Interviewer: How can a binder cover exposed hydrophobic side chains while accommodating the acidic and basic ones beside them? This site on a NIPSNAP domain-containing protein from Alphaproteobacteria poses that problem for a nanobody. Both chains are numbered sequentially, without an antibody scheme.

Target: MIIDHRTYYTKAARTGDFLSLWERMALPYQMKYLEDFIGMFTCDVGDLSQIVHLWRYENQGERERRRTEMYQDPGWLQYIEELKASELLVKMENKILKPVSFSPMQ

Starting nanobody: QVQLVESGGGLVQAEGSLRLSCLVSGDTIEHRILGWYRQAPGKQREFVARIMNKNLTVYADSVRGRFTISKDNSKKTLYLQMGSLQPEDTAVYYCRLNSFPIYWGQGTQVTVSS

The predicted pose of the binder on its target:
Amino acid sequence: MIIDHRTYYTKAARTGDFLSLWERMALPYQMKYLEDFIGMFTCDVGDLSQIVHLWRYENQGERERRRTEMYQDPGWLQYIEELKASELLVKMENKILKPVSFSPMQ
Amino acid sequence: QVQLVESGGGLVQAEGSLRLSCLVSGDTIEHRILGWYRQAPGKQREFVARIMNKNLTVYADSVRGRFTISKDNSKKTLYLQMGSLQPEDTAVYYCRLNSFPIYWGQGTQVTVSS
């Protein structure tokens, strides 16, 4: 099992606008292709522009297969065009995490 | 302890209908993603349908337009309304709760006769 820990950074005071866009245009396709959405979070203390979302996969091959399929869907491509036009995001990063042996999450 | 119990399977003639239920105990389902999967003899378990809420449902292409997934948060129950059943829909149907850990039901047999 692996976790894709994704961090997006919005322009100041624009996290709500991004969340609205993502819920409307991105989430349906992520639900269609990626399967195991863990959650999406805003940052209450620290860098308030941050939005974190987490996805579970069996392994990296499965993650790559599912995301490649999603990237080819015309609806996902429409989301990408809208996202680019909005200029809401400043930066995106991710971490691929593996549980350690004593982690309750395996 | 979380448990998932499927019911509503059985033998049905082609073009018939069935409604599957999955009762979830030991957790709430309001903010949970739930799904139906099926496994025919000698095949891999395959995705059928997934629901987050009434406005966000996803279906496998093979069942789109024939099956409807829904959930009742207060009854902690996931449903699959299956219509226009064909022999290739014959399988053991499992419900799945996207949690930590992932929970599966024991399955319910659906057999569609020609």

Designer: The target offers helical Leu27, Pro28, Met31 and Lys32, Glu35 in a loop, Asp36, Phe37, Ile38 and Arg56 on strands, and Pro104 and Met105 in its tail. Every structure and outcome here is computed rather than measured.

Interviewer: With the starting nanobody as the reference, does V58F in CDR2 weaken or strengthen the association?

Designer: It is predicted to weaken it. Valine rests against target Met31 and Lys32, while the larger ring trades Lys32 for Leu27 and Pro28. Binder Tyr37 and Arg50 also lose their bonds to target Glu35, which may offset the new packing in this background.

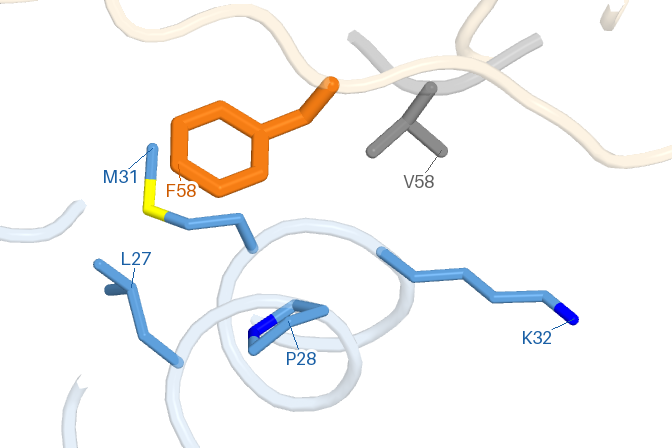
V58F beside target Leu27, Pro28, Met31 and Lys32, with the old side chain gray, the new one orange and target residues blue, as in all close-ups. These views use one predicted model apiece and draw its polar contacts as dashes; the discussion ignores those that don't recur across predictions.

Interviewer: Is the interaction likely to be reinforced by V58W/N98D/F100L?

Designer: No, it is likely to be badly undermined, and no reliable pose emerges. In the reference, CDR3's Asn98 lies against target Asp36, and Phe100 covers Ile38, Arg56 and Met105. An aspartate there might repel Asp36, but the mutations cannot be judged separately.

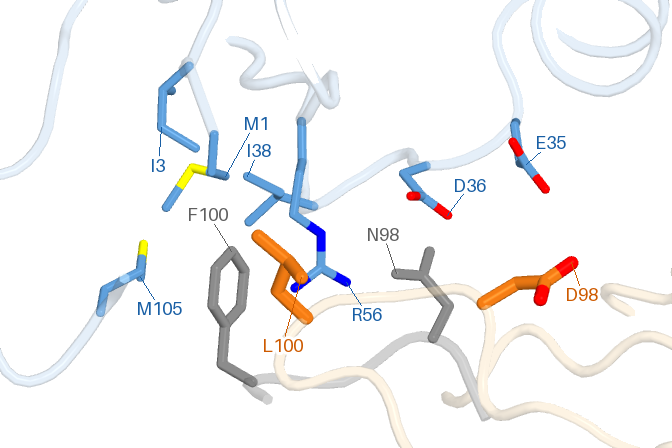
N98D and F100L laid onto the reference pose near target Asp36, Ile38, Arg56 and Met105.

Interviewer: Does T57I/V58N/N98S make the association less stable?

Designer: Yes, in the prediction. CDR2 position 57 has no steady contact before or after. Polar Asn58 keeps target Lys32 but leaves Met31, and Ser98 lacks the asparagine's hydrogen bonds to Phe37 and Arg56. Binder Ile33 and Met52 also leave Phe37, so thinner hydrophobic cover is a plausible cause.

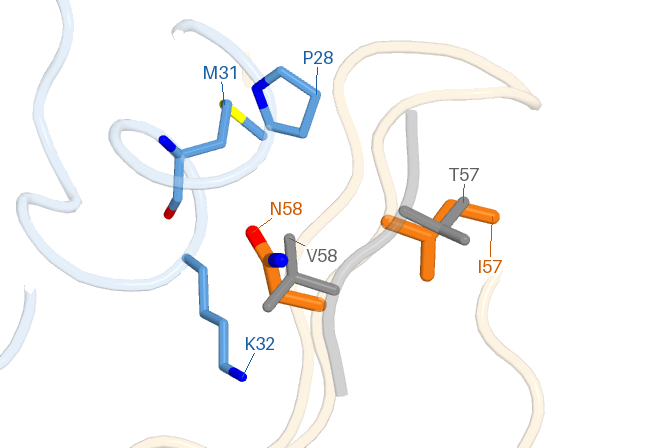
T57I and V58N with target Pro28, Met31 and Lys32.

Interviewer: Is binding impaired by I33V in CDR1?

Designer: Yes, predicted binding is impaired. Isoleucine spans target Met31 and Phe37, whereas valine, a carbon shorter, reaches only Met31. Binder Arg50 also loses its Glu35 salt bridge and approaches the target's like-charged Arg66.

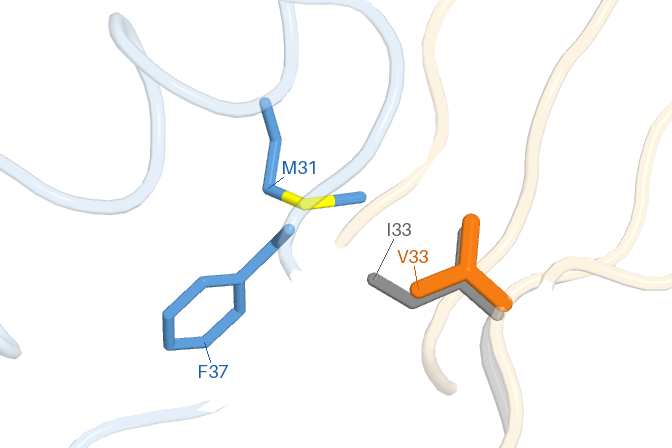
I33V next to target Met31 and Phe37.

Interviewer: Compared with the reference, does I33W/L56K/S99D improve binding?

Designer: No, predicted binding declines sharply, with no trustworthy placement. Bulk arrives beside target Met31 and Phe37, and a charge replaces CDR2's Leu56, which covers Leu27, Pro28 and Met31. Another charge replaces CDR3's Ser99, whose backbone bonds to Arg56. Any of these could be responsible.

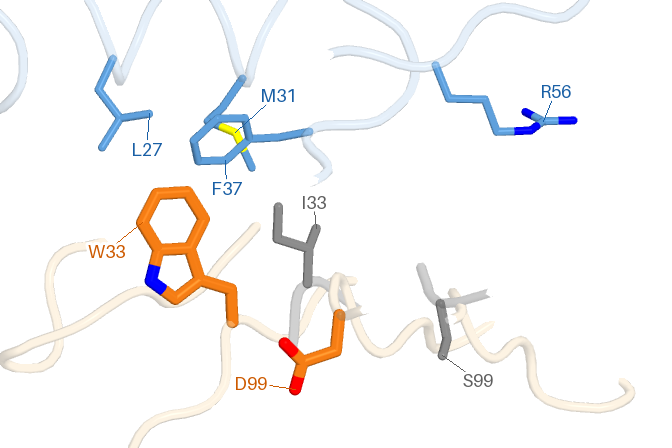
I33W and S99D with target Leu27, Met31, Phe37 and Arg56.

Interviewer: Does R96Y in CDR3 weaken or strengthen the association?

Designer: It is expected to weaken it greatly, leaving the pose uncertain. Arginine forms salt bridges with target Glu35 and Asp36, which neutral tyrosine cannot. I infer that this acidic patch needs a positive partner.

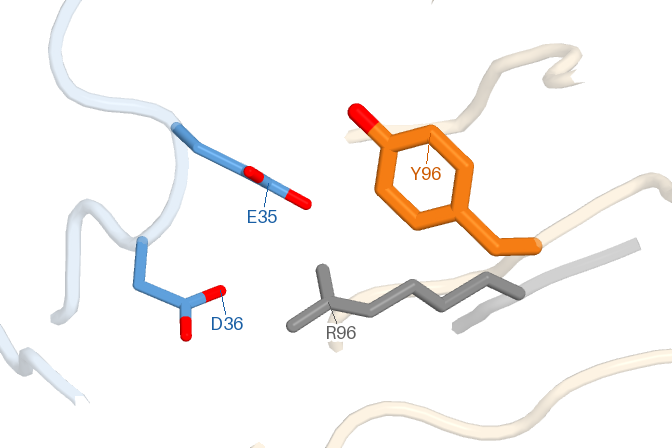
R96Y by target Glu35 and Asp36.

Interviewer: Is I33L/F100I/I102D likely to reinforce the interaction?

Designer: No, it is likely to undermine it severely, and no dependable pose appears. The mutant reshapes the side chain on target Met31 and Phe37, removes CDR3's ring from Met105, and replaces Ile102, which leans on Arg56. Aspartate could in principle pair with that arginine, but the individual effects are unknown.

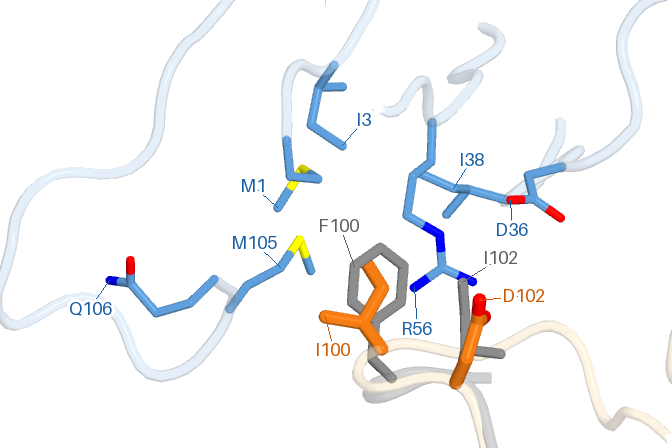
F100I and I102D placed on the reference pose near target Ile38, Arg56 and Met105.

Interviewer: Does V58Y make the association less stable?

Designer: Yes, much less stable in the model. Tyrosine lies on target Pro28 and Met31 instead of Met31 and Lys32. Binder Leu56 loses Leu27 and Pro28, and Arg50 its Glu35 salt bridge. Since phenylalanine costs less, the hydroxyl may fit poorly against this nonpolar helix.

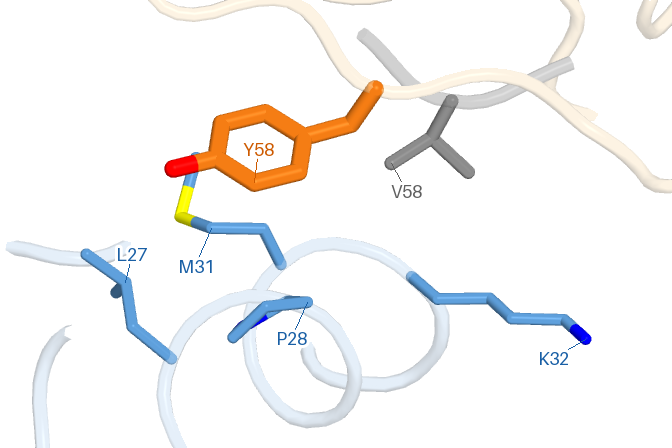
V58Y with target Leu27, Pro28, Met31 and Lys32.

Interviewer: Is binding impaired by N98A?

Designer: Not at all; predicted binding is enhanced, and this becomes the reference. Alanine only grazes target Asp36 and gives up the hydrogen bonds to Arg56 and the Phe37 backbone. Binder Ser99 takes over the latter, and Val58 gains Pro28. A small nonpolar residue may let CDR3 settle against the strand. Binder Tyr37 and Arg50 lose their Glu35 bonds here too, so those are apparently dispensable.

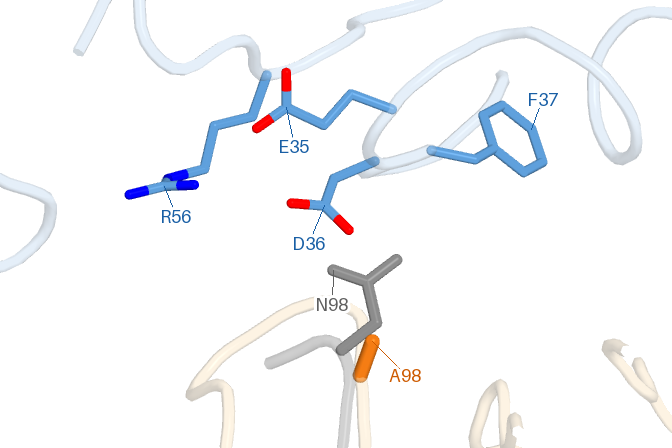
N98A near target Glu35, Asp36, Phe37 and Arg56.

Interviewer: Against that reference, does M52Y/V58F/P101Y improve binding?

Designer: No, computed binding declines. In CDR2, Tyr52 keeps target Met31 but loses the methionine's contact with Phe37, and Phe58 misses Pro28. In CDR3, Tyr101 packs against target Pro104 and bonds to its backbone, where proline has no steady contact. Binder Asp61 loses its salt bridge to Lys32. No single mutation can be blamed.

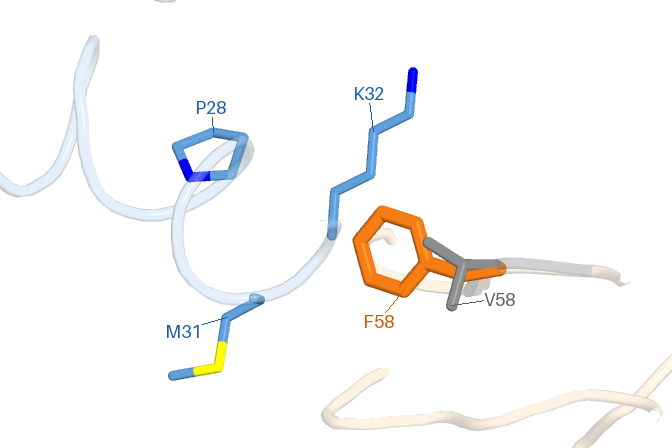
V58F near target Pro28, Met31 and Lys32, with the old binder laid onto the new pose.

Interviewer: Does I33V/V58F/F100W weaken or strengthen the association?

Designer: It is predicted to strengthen it, and the mutant becomes the reference, retaining N98A. Val33 only brushes target Met31 and Phe37, while Phe58 covers Leu27, Pro28 and Met31. Trp100 keeps Pro104 and Met105 and adds Arg56, a natural partner for a broad aromatic ring. Binder Arg50 gains a bond to the Glu35 backbone.

I33V and V58F each fare worse alone in the starting design, so context seems to matter. F100W is never isolated, and the credit belongs to the combination.

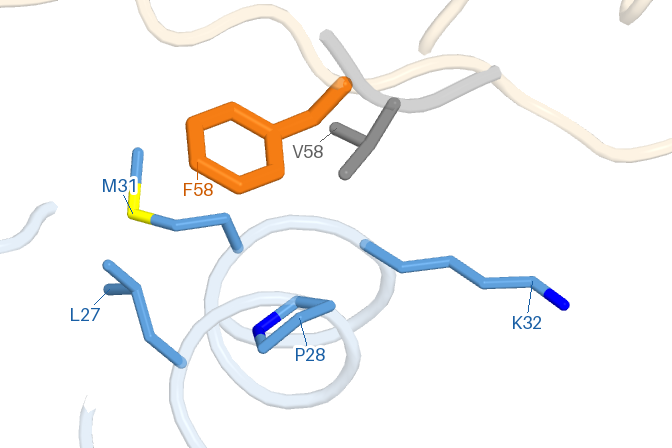
V58F against target Leu27, Pro28, Met31 and Lys32.

Interviewer: Is the interaction likely to be reinforced by P101Y alone?

Designer: No, it is likely to be heavily undermined. Tyrosine again reaches target Pro104, and the CDR3 backbone gains bonds to Arg56, but binder Ser99 loses Phe37 and Ile38. Rigid proline may shape the loop for that strand contact.

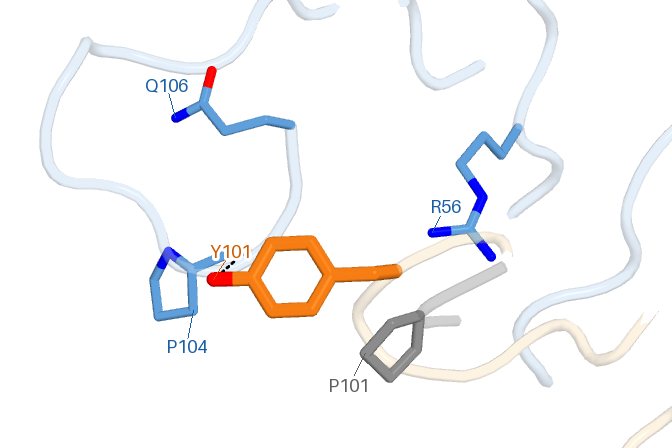
P101Y with target Arg56, Pro104 and Gln106.

Interviewer: Does Y59T in CDR2 make the association less stable?

Designer: Yes, the predicted loss is large. Tyrosine only skims target Lys32, and threonine has no steady contact. Binder Lys54 loses its salt bridge to Glu23, and Arg50 its bond to the Glu35 backbone, while Met52 and Leu56 replace Phe58 on Leu27. The tyrosine may help position CDR2.

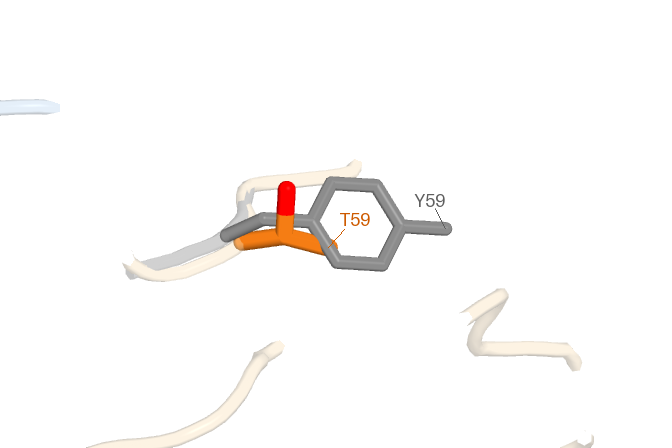
Y59T with the old binder laid onto the new pose and no target residue close enough to draw.

Interviewer: Is binding impaired by T57I alone?

Designer: Yes, severely in the prediction. Neither side chain steadily touches the target, so direct contacts don't explain it. Binder Arg50 loses its packing on target Met31 and its bonds to the Leu34 and Glu35 backbone, which suggests an indirect shift.

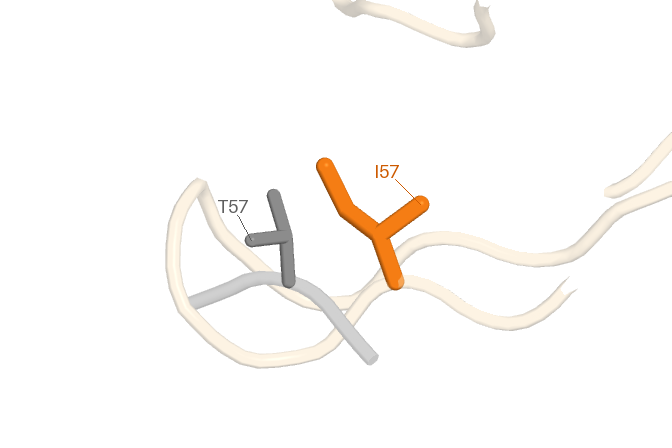
T57I, with no target residue near enough to show.

Interviewer: Compared with the reference, does M52Y alone improve binding?

Designer: No, modelled binding falls steeply. Again tyrosine holds target Met31 but not Phe37, and binder Arg50 loses the same contacts as with T57I. Flexible methionine probably fits between Met31 and Phe37 better than a rigid ring.

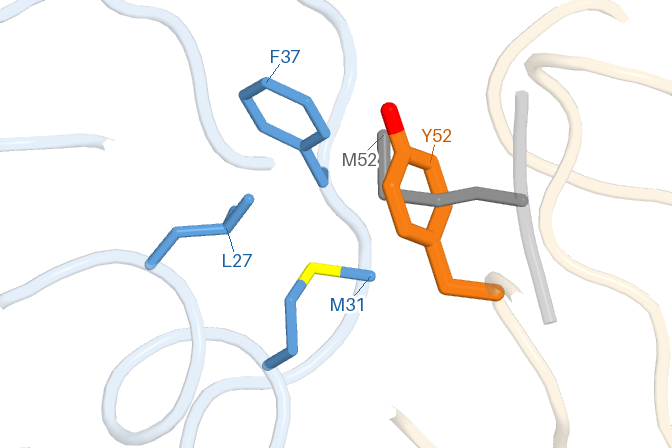
M52Y beside target Leu27, Met31 and Phe37.

Interviewer: Does N53R/P101Y/I102V weaken or strengthen the association?

Designer: It is predicted to weaken it. CDR2 position 53 has no steady contact either way. Tyr101 reaches target Pro104, but shorter Val102 only grazes Asp36 and Arg56. Binder Ser99 again loses its Phe37 bond, echoing P101Y alone, though the other mutations may contribute.

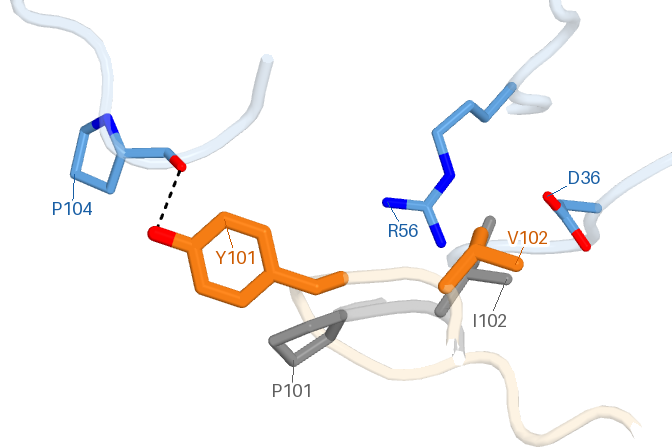
P101Y and I102V near target Asp36, Arg56 and Pro104.

Interviewer: Which design comes out best overall?

Designer: The one carrying I33V/V58F/N98A/F100W. It is predicted to bind better than the start, with moderate confidence in its interface.

Final nanobody: QVQLVESGGGLVQAEGSLRLSCLVSGDTIEHRVLGWYRQAPGKQREFVARIMNKNLTFYADSVRGRFTISKDNSKKTLYLQMGSLQPEDTAVYYCRLASWPIYWGQGTQVTVSS

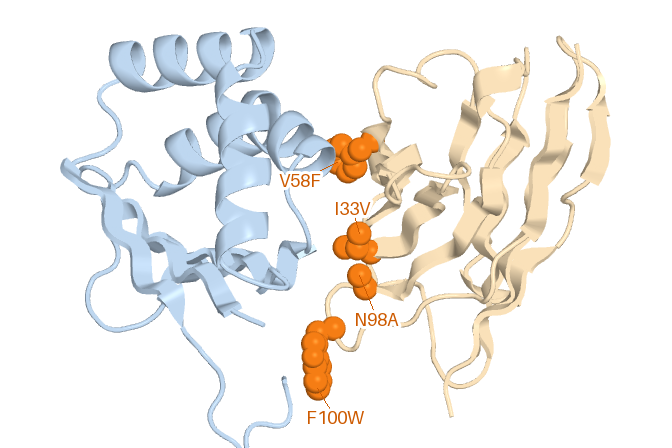
The whole final complex, with the target pale blue, the binder pale orange and side chains that differ from the start as orange spheres.

Interviewer: What does this target want from a binder?

Designer: The predictions favor hydrophobic cover for target Leu27, Pro28, Met31 and Phe37, supplied by flexible Met52 and, in the final combination with Val33, by Phe58. They favor positive Arg96 at target Asp36, with Arg50 bonding to the backbone around Glu35. At the edges, binder Lys54 pairs with Glu23 and Asp61 with Lys32.

In CDR3, they favor small, nonpolar Ala98, with Ser99 against the target strand, aromatic Trp100 over Arg56, Pro104 and Met105, and Ile102 against Arg56. They disfavor losing the charge at binder position 96, tyrosine at 52, 58 or 101, and replacing Thr57 with isoleucine or Tyr59 with threonine, even though those two residues have little or no contact with the target.